# Minibinder variants against Translin-associated protein X

The target is Translin-associated protein X.

Target sequence: MSGKEGSGGFRKRKHDDFPHGQRREEKENVNPSSPLMTSFKSFQLELDTRHDKYERLVKLSRDITIESKRTIFLLHRYISAPNGEEVLNESEVKLDAVRRKIKQVAQELIGEDMYQFHRAISPGLQEYIEAVSFQYFIKTRSLISIEEINKQLVFTAEGQRKKQQT

Starting binder sequence: NKLSPDMRRLVHRLIRLFQLVIEVLRDVIAQIRAAGGPDAPARIAEKQDFTEAAQRFVQRLRDILARSQ

Folding the sequences together gives this model.
């Protein structure tokens, strides 16, 4: 099968369907698809699944980063502008959207080892903490605490998100 | 306790954020002072209070880095 000598074989069949064959090939070869081959196929599927999850997390982290940066830029306009009520309200709308994406990240990580995915998610979380720290400073003149960060992420939705800190 | 590398990086980024805020506030104060007007002293005082709060936060964050080597 995939011997690939025809390495260029590309019988691409744009269609594959069916039913003919579909190509579920199970008959092509009666050699015992050995337990080794079955294990290899299962291992490959798991690697593909983890890669797909990692890519989703990278995209979420980029979206979090972009919107957090836009919020920081917006808050700098507040410092320069005399009237900031609308700017603060807009920043809260943006930060709510970011918090929803952070909850999606948390859902993707249920049951996972954080070490495996931390490089994908850390940039977005750091940018969010910058954005929410800036907004909190403008509203209260105080530096946001980790307890307050967690409160805003858990508010009402019980989406819990544990974190690494500590 | 010692801060993780990610936490040290985050503290450095927060310091840089508030340093930029301080520089923006100083520019705003200079603009108000140059434009003048009867409200200028009060407006400058308000921005100075905000600047001083940000300066204190930068110092706290630097102290955290210094204690956590």
């Amino acid at each position: 099968m995939s011997g690939k000598e025809g390495s260029g074989g590309f019988r691409k069949r744009k269609h594959d369907d069916f039913p003919h064959g579909q190509r579920r090939e199970e008959k092509e070869n009666v050699n015992p698809s050995s337990p080794l081959m079955t294990s290899f196929k299962s291992f490959q599927l798991e690697l593909d699944t983890r890669h797909d999850k990692y890519e989703r997390l990278v995209k979420l982290s980029r979206d979090i980063t972009i919107e957090s940066k836009r919020t920081i830029f917006l808050l700098h306009r507040y410092i320069s502008a005399p009237n900031g009520e609308e700017v603060l309200n807009e920043s809260e709308v943006k930060l709510d959207a970011v918090r929803r994406k952070i909850k999606q990240v948390a859902q993707e990580l249920i049951g996972e080892d954080m070490y495996q995915f931390h490089r994908a998610i850390s940039p977005g979380l750091q940018e969010y903490i910058e954005a929410v720290s800036f907004q909190y400073f403008i509203k209260t003149r105080s530096l946001i605490s980790i307890e307050e960060i967690n409160k805003q992420l858990v508010f009402t939705a019980e989406g819990q998100r544990k974190k690494q800190q500590t | 306790n010692k801060l993780s590398p990610d936490m040290r990086r985050l503290v450095h980024r927060l310091i840089r954020l508030f340093q930029l805020v301080i520089e923006v506030l100083r520019d705003v104060i200079a603009q108000i002072r140059a434009a003048g007007g009867p409200d200028a002293p009060a407006r400058i005082a308000e921005k100075q209070d905000f600047t001083e709060a940000a300066q204190r936060f930068v110092q706290r964050l630097r102290d955290i880095l210094a204690r956590s080597q």

All structures and outcomes below are computed predictions, and none has been confirmed by experiment.

## 1. V24L

The starting design is the first reference, meaning the best design so far. Its V24, in helix 1, rests against target I79. In the V24L variant, the association with the target is predicted to be weaker than in the reference. Leucine keeps I79 and also reaches target H76, so a larger nonpolar group may be a poor partner for that polar ring.

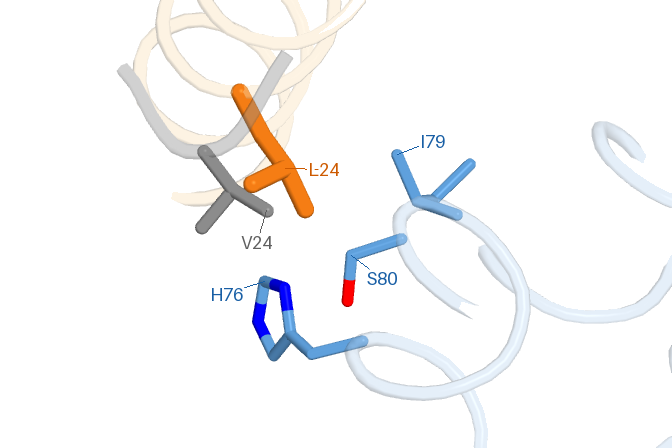
V24L with target H76, I79 and S80, showing the old side chain in gray, the new one in orange and target residues in blue. Dashes in these pictures mark polar contacts in a single prediction; the text goes by what most predictions agree on, which may be fewer bonds.

## 2. F18L

Binder F18, in helix 1, lies against the hydrophobic target residues F137 and L143. With F18L in place, predicted binding falls sharply. The binder can no longer be placed reliably, so its new contacts are unknown. Leucine is still hydrophobic, which suggests that the site depends on the size or flat shape of the ring.

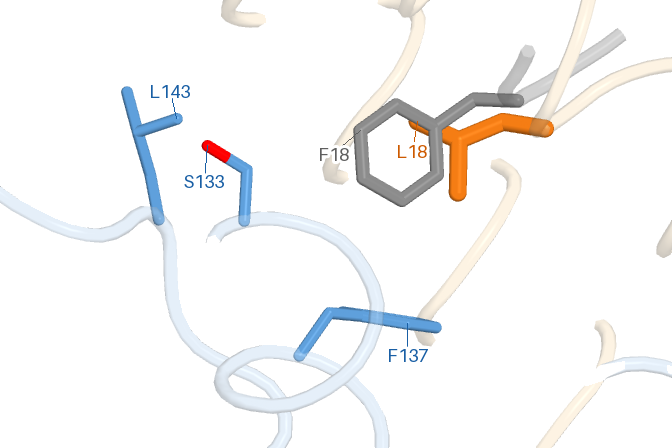
F18L beside target S133, F137 and L143.

## 3. L17D

L17, in binder helix 1, contacts target E130 and F134. The L17D mutant looks like a step backward in predicted binding. Aspartate gives up that packing and puts a negative charge near E130, which probably repels it. Binder D6 and R13 also lose their hydrogen bonds to target Q126, and some new packing elsewhere does not appear to compensate.

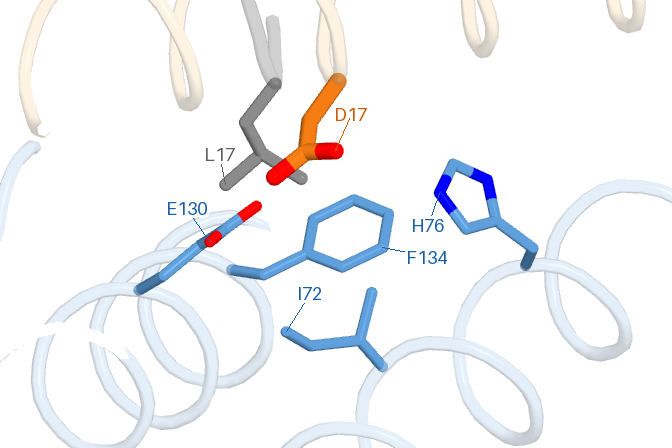
L17D with target I72, H76, E130 and F134.

## 4. A53F

Binder A53, in helix 2, touches target F137. The A53F edit is predicted to compromise affinity for the target. The new ring meets both F137 and target R141, so the contacts alone do not explain the loss. A bulky group may be hard to accommodate here.

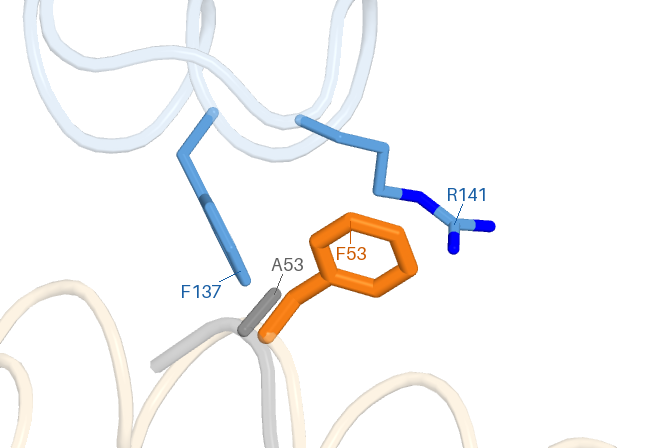
A53F next to target F137 and R141.

## 5. V21F

V21, in binder helix 1, sits against target F134. The modelled complex formed by the target and the binder bearing V21F is likely no different in strength from the reference. Phenylalanine extends to target I79 and F137, and other binder residues gain contacts with target Y78 and I79, but binder D6 loses its backbone hydrogen bond to target Q126. These changes may cancel, and valine is retained.

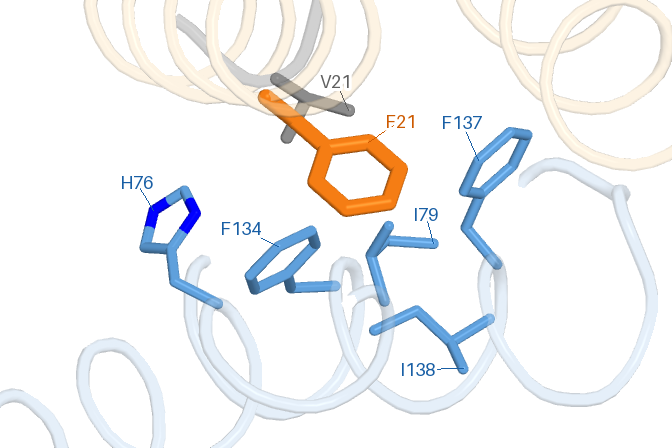
V21F among target H76, I79, F134, F137 and I138.

## 6. L10F

Binder L10, early in helix 1, meets target Q126 and I129. In the L10F variant, the computed interaction is weaker than in the reference. The ring keeps both partners and adds target E130, while the backbone hydrogen bond from binder D6 to Q126 disappears. The extra bulk may displace this end of the helix.

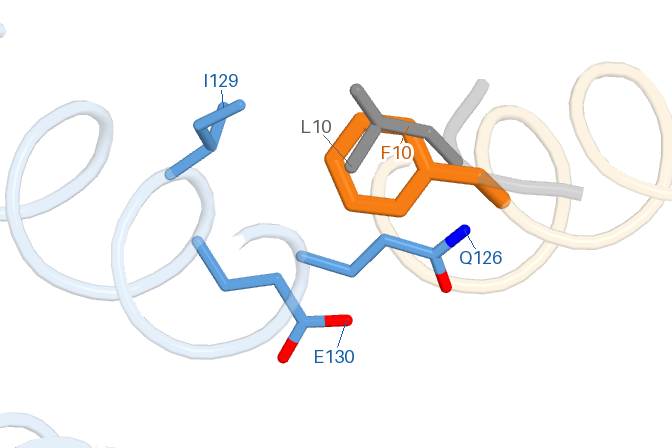
L10F with target Q126, I129 and E130.

## 7. F18H

This design alters binder F18, the helix 1 partner of target F137 and L143. With F18H in place, modelled binding falls. Histidine keeps F137 but loses L143, and binder D6, L10 and R13 lose contacts with target Q126, although new packing appears at target H76 and I79. A smaller, more polar ring seems to replace phenylalanine only in part.

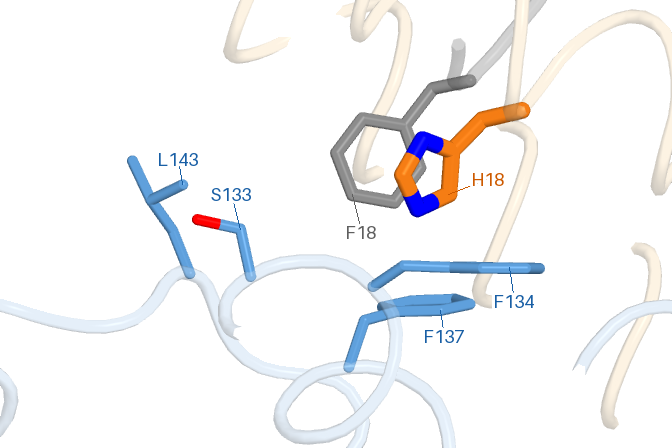
F18H beside target S133, F134, F137 and L143.

## 8. V21L

Leucine replaces binder V21, which contacts target F134 from helix 1. In the prediction, the V21L mutant looks like a large step backward. No dependable binding arrangement emerges. Because the larger phenylalanine is tolerated here, size alone cannot be the cause, and the way leucine branches may be what fits poorly.

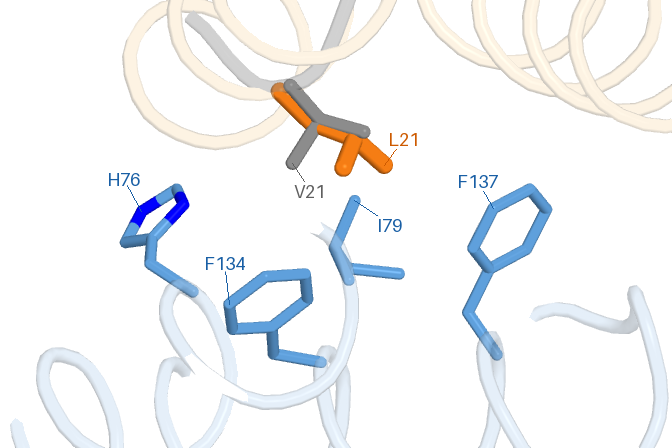
V21L with target H76, I79, F134 and F137.

## 9. R13Y

Binder R13, in helix 1, hydrogen bonds to target Q126, forms salt bridges with target E127 and E130, and lies along E130. The R13Y edit is expected to compromise affinity severely. The geometry of the complex becomes uncertain. Tyrosine can donate a hydrogen bond but has no positive charge, so the missing salt bridges are a likely cause.

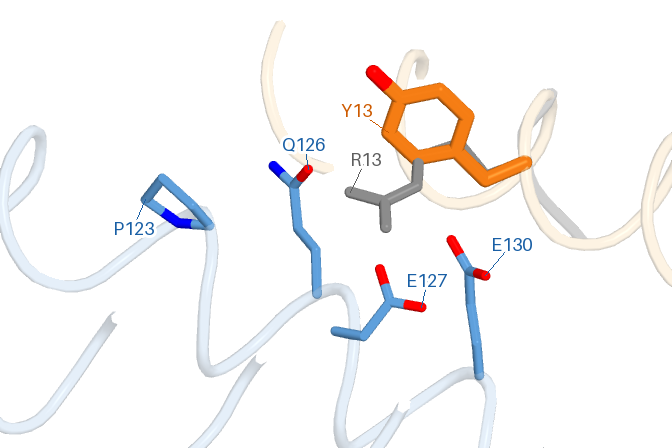
R13Y near target P123, Q126, E127 and E130.

## 10. R13T

The same binder arginine, partner to target Q126, E127 and E130, becomes threonine. The predicted complex with the binder bearing R13T is likely much looser than with the reference. Again the binder has no well-defined placement. Large and small neutral residues both fare badly, which supports a need for positive charge at this acidic patch.

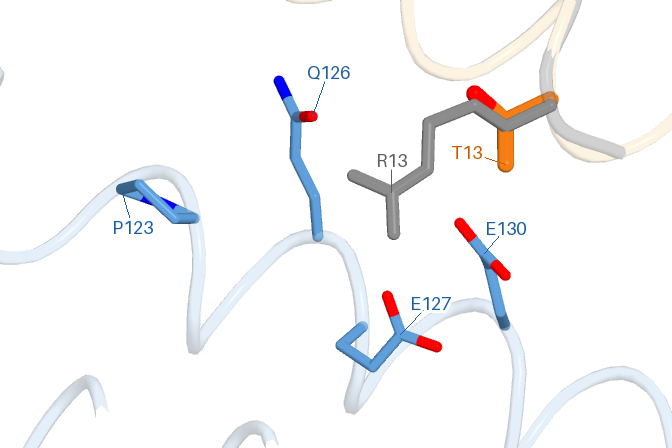
R13T near target P123, Q126, E127 and E130.

## 11. F50M

F50, in binder helix 2, presses against target F137, I138 and R141. In the F50M variant, the association is predicted to be much stronger than in the reference. Methionine keeps F137 and R141 and releases I138, while binder K47 gains a hydrogen bond to the backbone of target I79. A slimmer, flexible hydrophobic chain may let helix 2 settle more comfortably. This design becomes the reference.

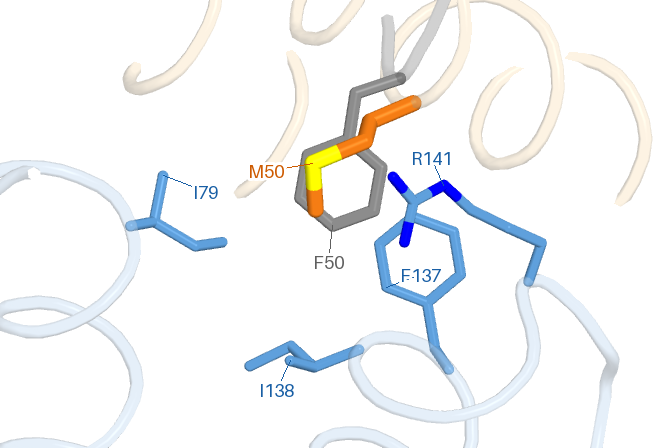
F50M with target I79, F137, I138 and R141.

## 12. M50D

The newly placed binder M50 contacts target F137 and R141. With M50D in place, computed binding falls steeply. Aspartate forms a salt bridge with R141 but loses the packing against both residues. The charge pair apparently cannot repay the loss of nonpolar contact and the cost of stripping water from a carboxylate.

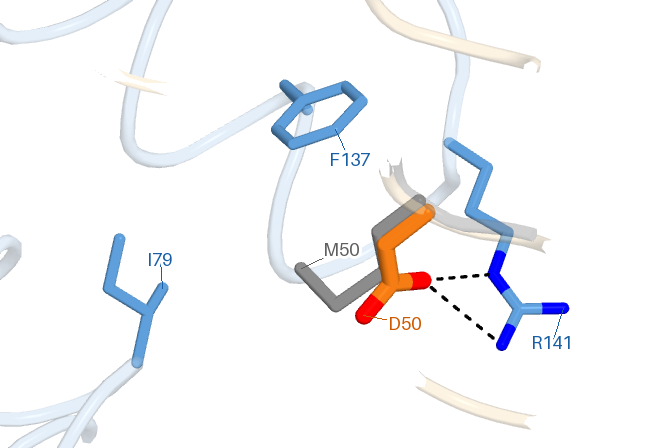
M50D beside target I79, F137 and R141.

## 13. F18T

Threonine replaces binder F18, whose ring spans target F137 and L143. The F18T mutant looks like a major setback for predicted affinity. The complex is too uncertain for contacts to be assigned. Of the three replacements at this position, only histidine avoids a large loss, consistent with a preference for an aromatic ring.

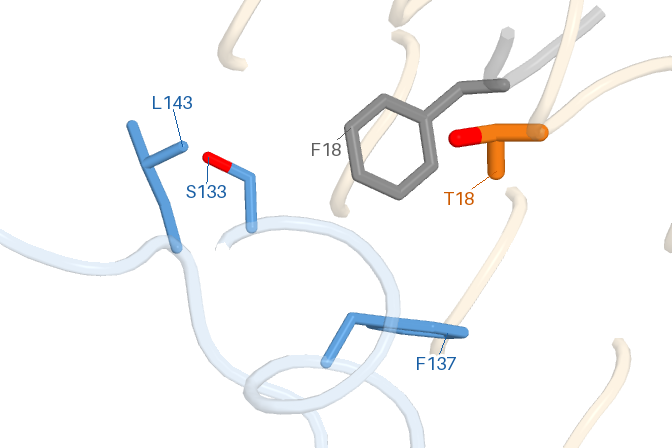
F18T with target S133, F137 and L143.

## 14. A54E

Binder A54, in helix 2, sets its methyl group against target F137. The A54E edit greatly compromises modelled affinity for the target. The binder finds no reliable docking position. Glutamate probably brings too much bulk or an unwelcome charge to an aromatic surface, though this design cannot separate the two effects.

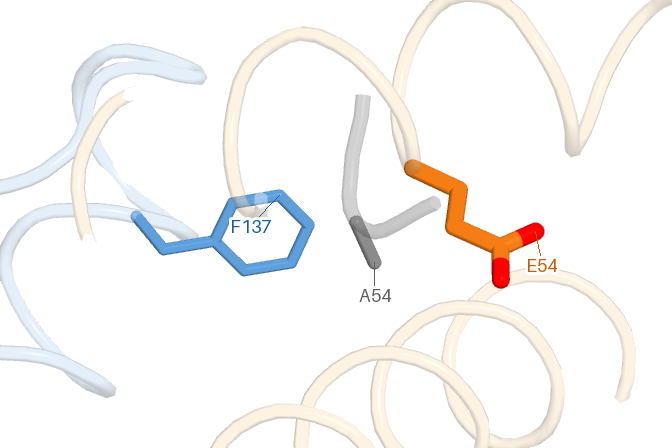
A54E, overlaid on the earlier design's pose, with target F137.

## 15. L61I

L61, late in binder helix 2, only grazes target L143. The computed complex with the binder bearing L61I is likely looser than with the reference. Isoleucine makes the same marginal contact, so the interface offers no clear explanation. Its lower tendency to form helices may contribute.

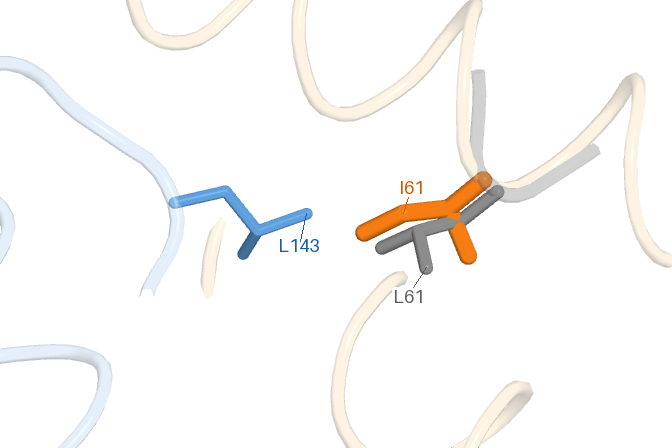
L61I next to target L143.

## 16. V24Q

Glutamine replaces binder V24, which rests on target I79 from helix 1. In the V24Q variant, the modelled interaction is stronger than in the reference. Glutamine keeps I79, lies against target H76, and hydrogen bonds to both its side chain and its backbone. Binder R13 shifts its packing from target E130 to E127, and binder K47 loses its hydrogen bond to I79. Since leucine also reaches H76 yet fares worse, the gain probably comes from the polar amide. This design, carrying F50M and V24Q, becomes the reference.

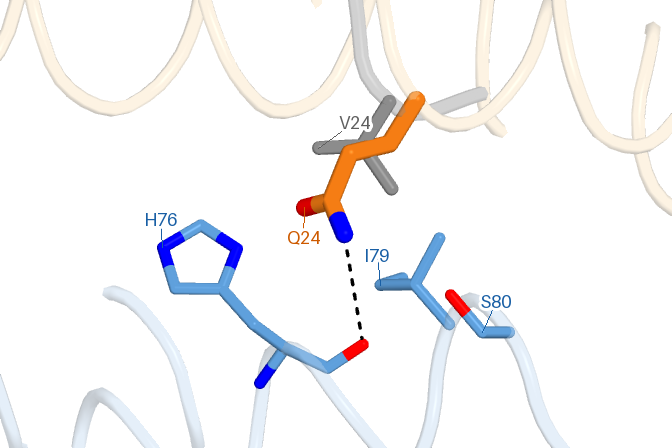
V24Q with target H76, I79 and S80.

## 17. R60K

Binder R60, in helix 2, has no consistent contact with the target. With R60K in place, predicted binding stays about level. Lysine just brushes target L143, and binder R13 loses its packing against target E127. Exchanging one positive residue for another at the periphery probably matters little, and the edit is not kept.

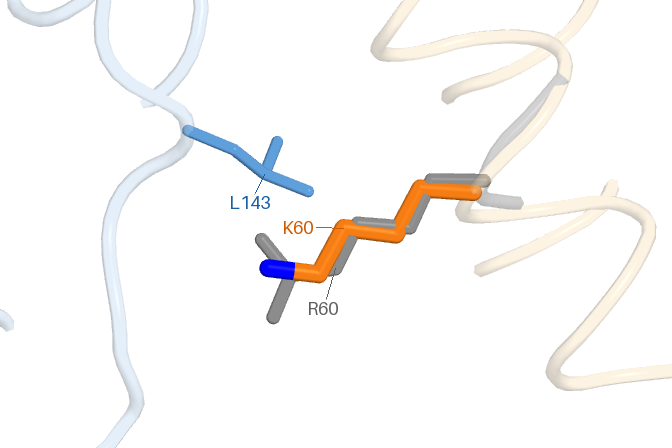
R60K near target L143.

## 18. E46D

E46, in binder helix 2, makes only a glancing contact with target R141. The E46D mutant looks neutral for expected affinity. Aspartate gains a salt bridge and a backbone hydrogen bond with R141, but competition from water may leave such polar contacts with little net value. The reference is unchanged.

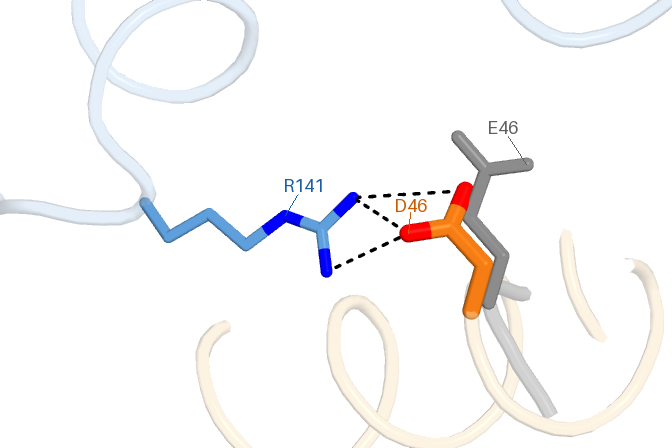
E46D beside target R141.

## Final design and target preferences

The best design overall carries F50M and V24Q. It is predicted to bind far better than the starting design, and its interface is modelled with confidence.

Final binder sequence: NKLSPDMRRLVHRLIRLFQLVIEQLRDVIAQIRAAGGPDAPARIAEKQDMTEAAQRFVQRLRDILARSQ

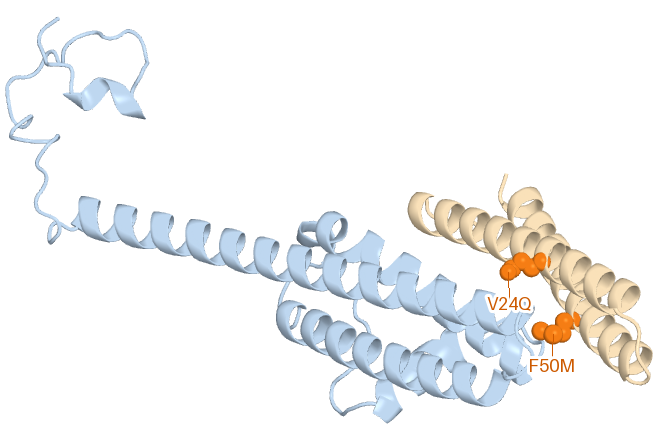
The final complex, with the target in pale blue, the binder in pale orange and the F50M and V24Q side chains as orange spheres.

The predictions favor a binder that covers the hydrophobic surface around target F134, F137 and L143 and makes polar contacts on either side. In binder helix 1, they favor phenylalanine at position 18 and leucine at positions 10 and 17, while position 21 accepts valine or phenylalanine but not leucine. The preferred polar residues are arginine at binder position 13, facing target E127 and E130, and glutamine at position 24, facing target H76.

In binder helix 2, the predictions favor flexible, nonpolar methionine at position 50, small alanines at 53 and 54, and leucine at 61. Binder D6, L14, L20, L25, D49 and F57 also contact the target in the final model, but their preferences are untested.

The changes to avoid, by these predictions, are removing the charge of binder R13 or the ring of F18, adding a bulky ring at position 10 or 53, and placing acidic residues at the packing positions 17, 50 and 54. An added contact, even a salt bridge, does not by itself raise predicted affinity.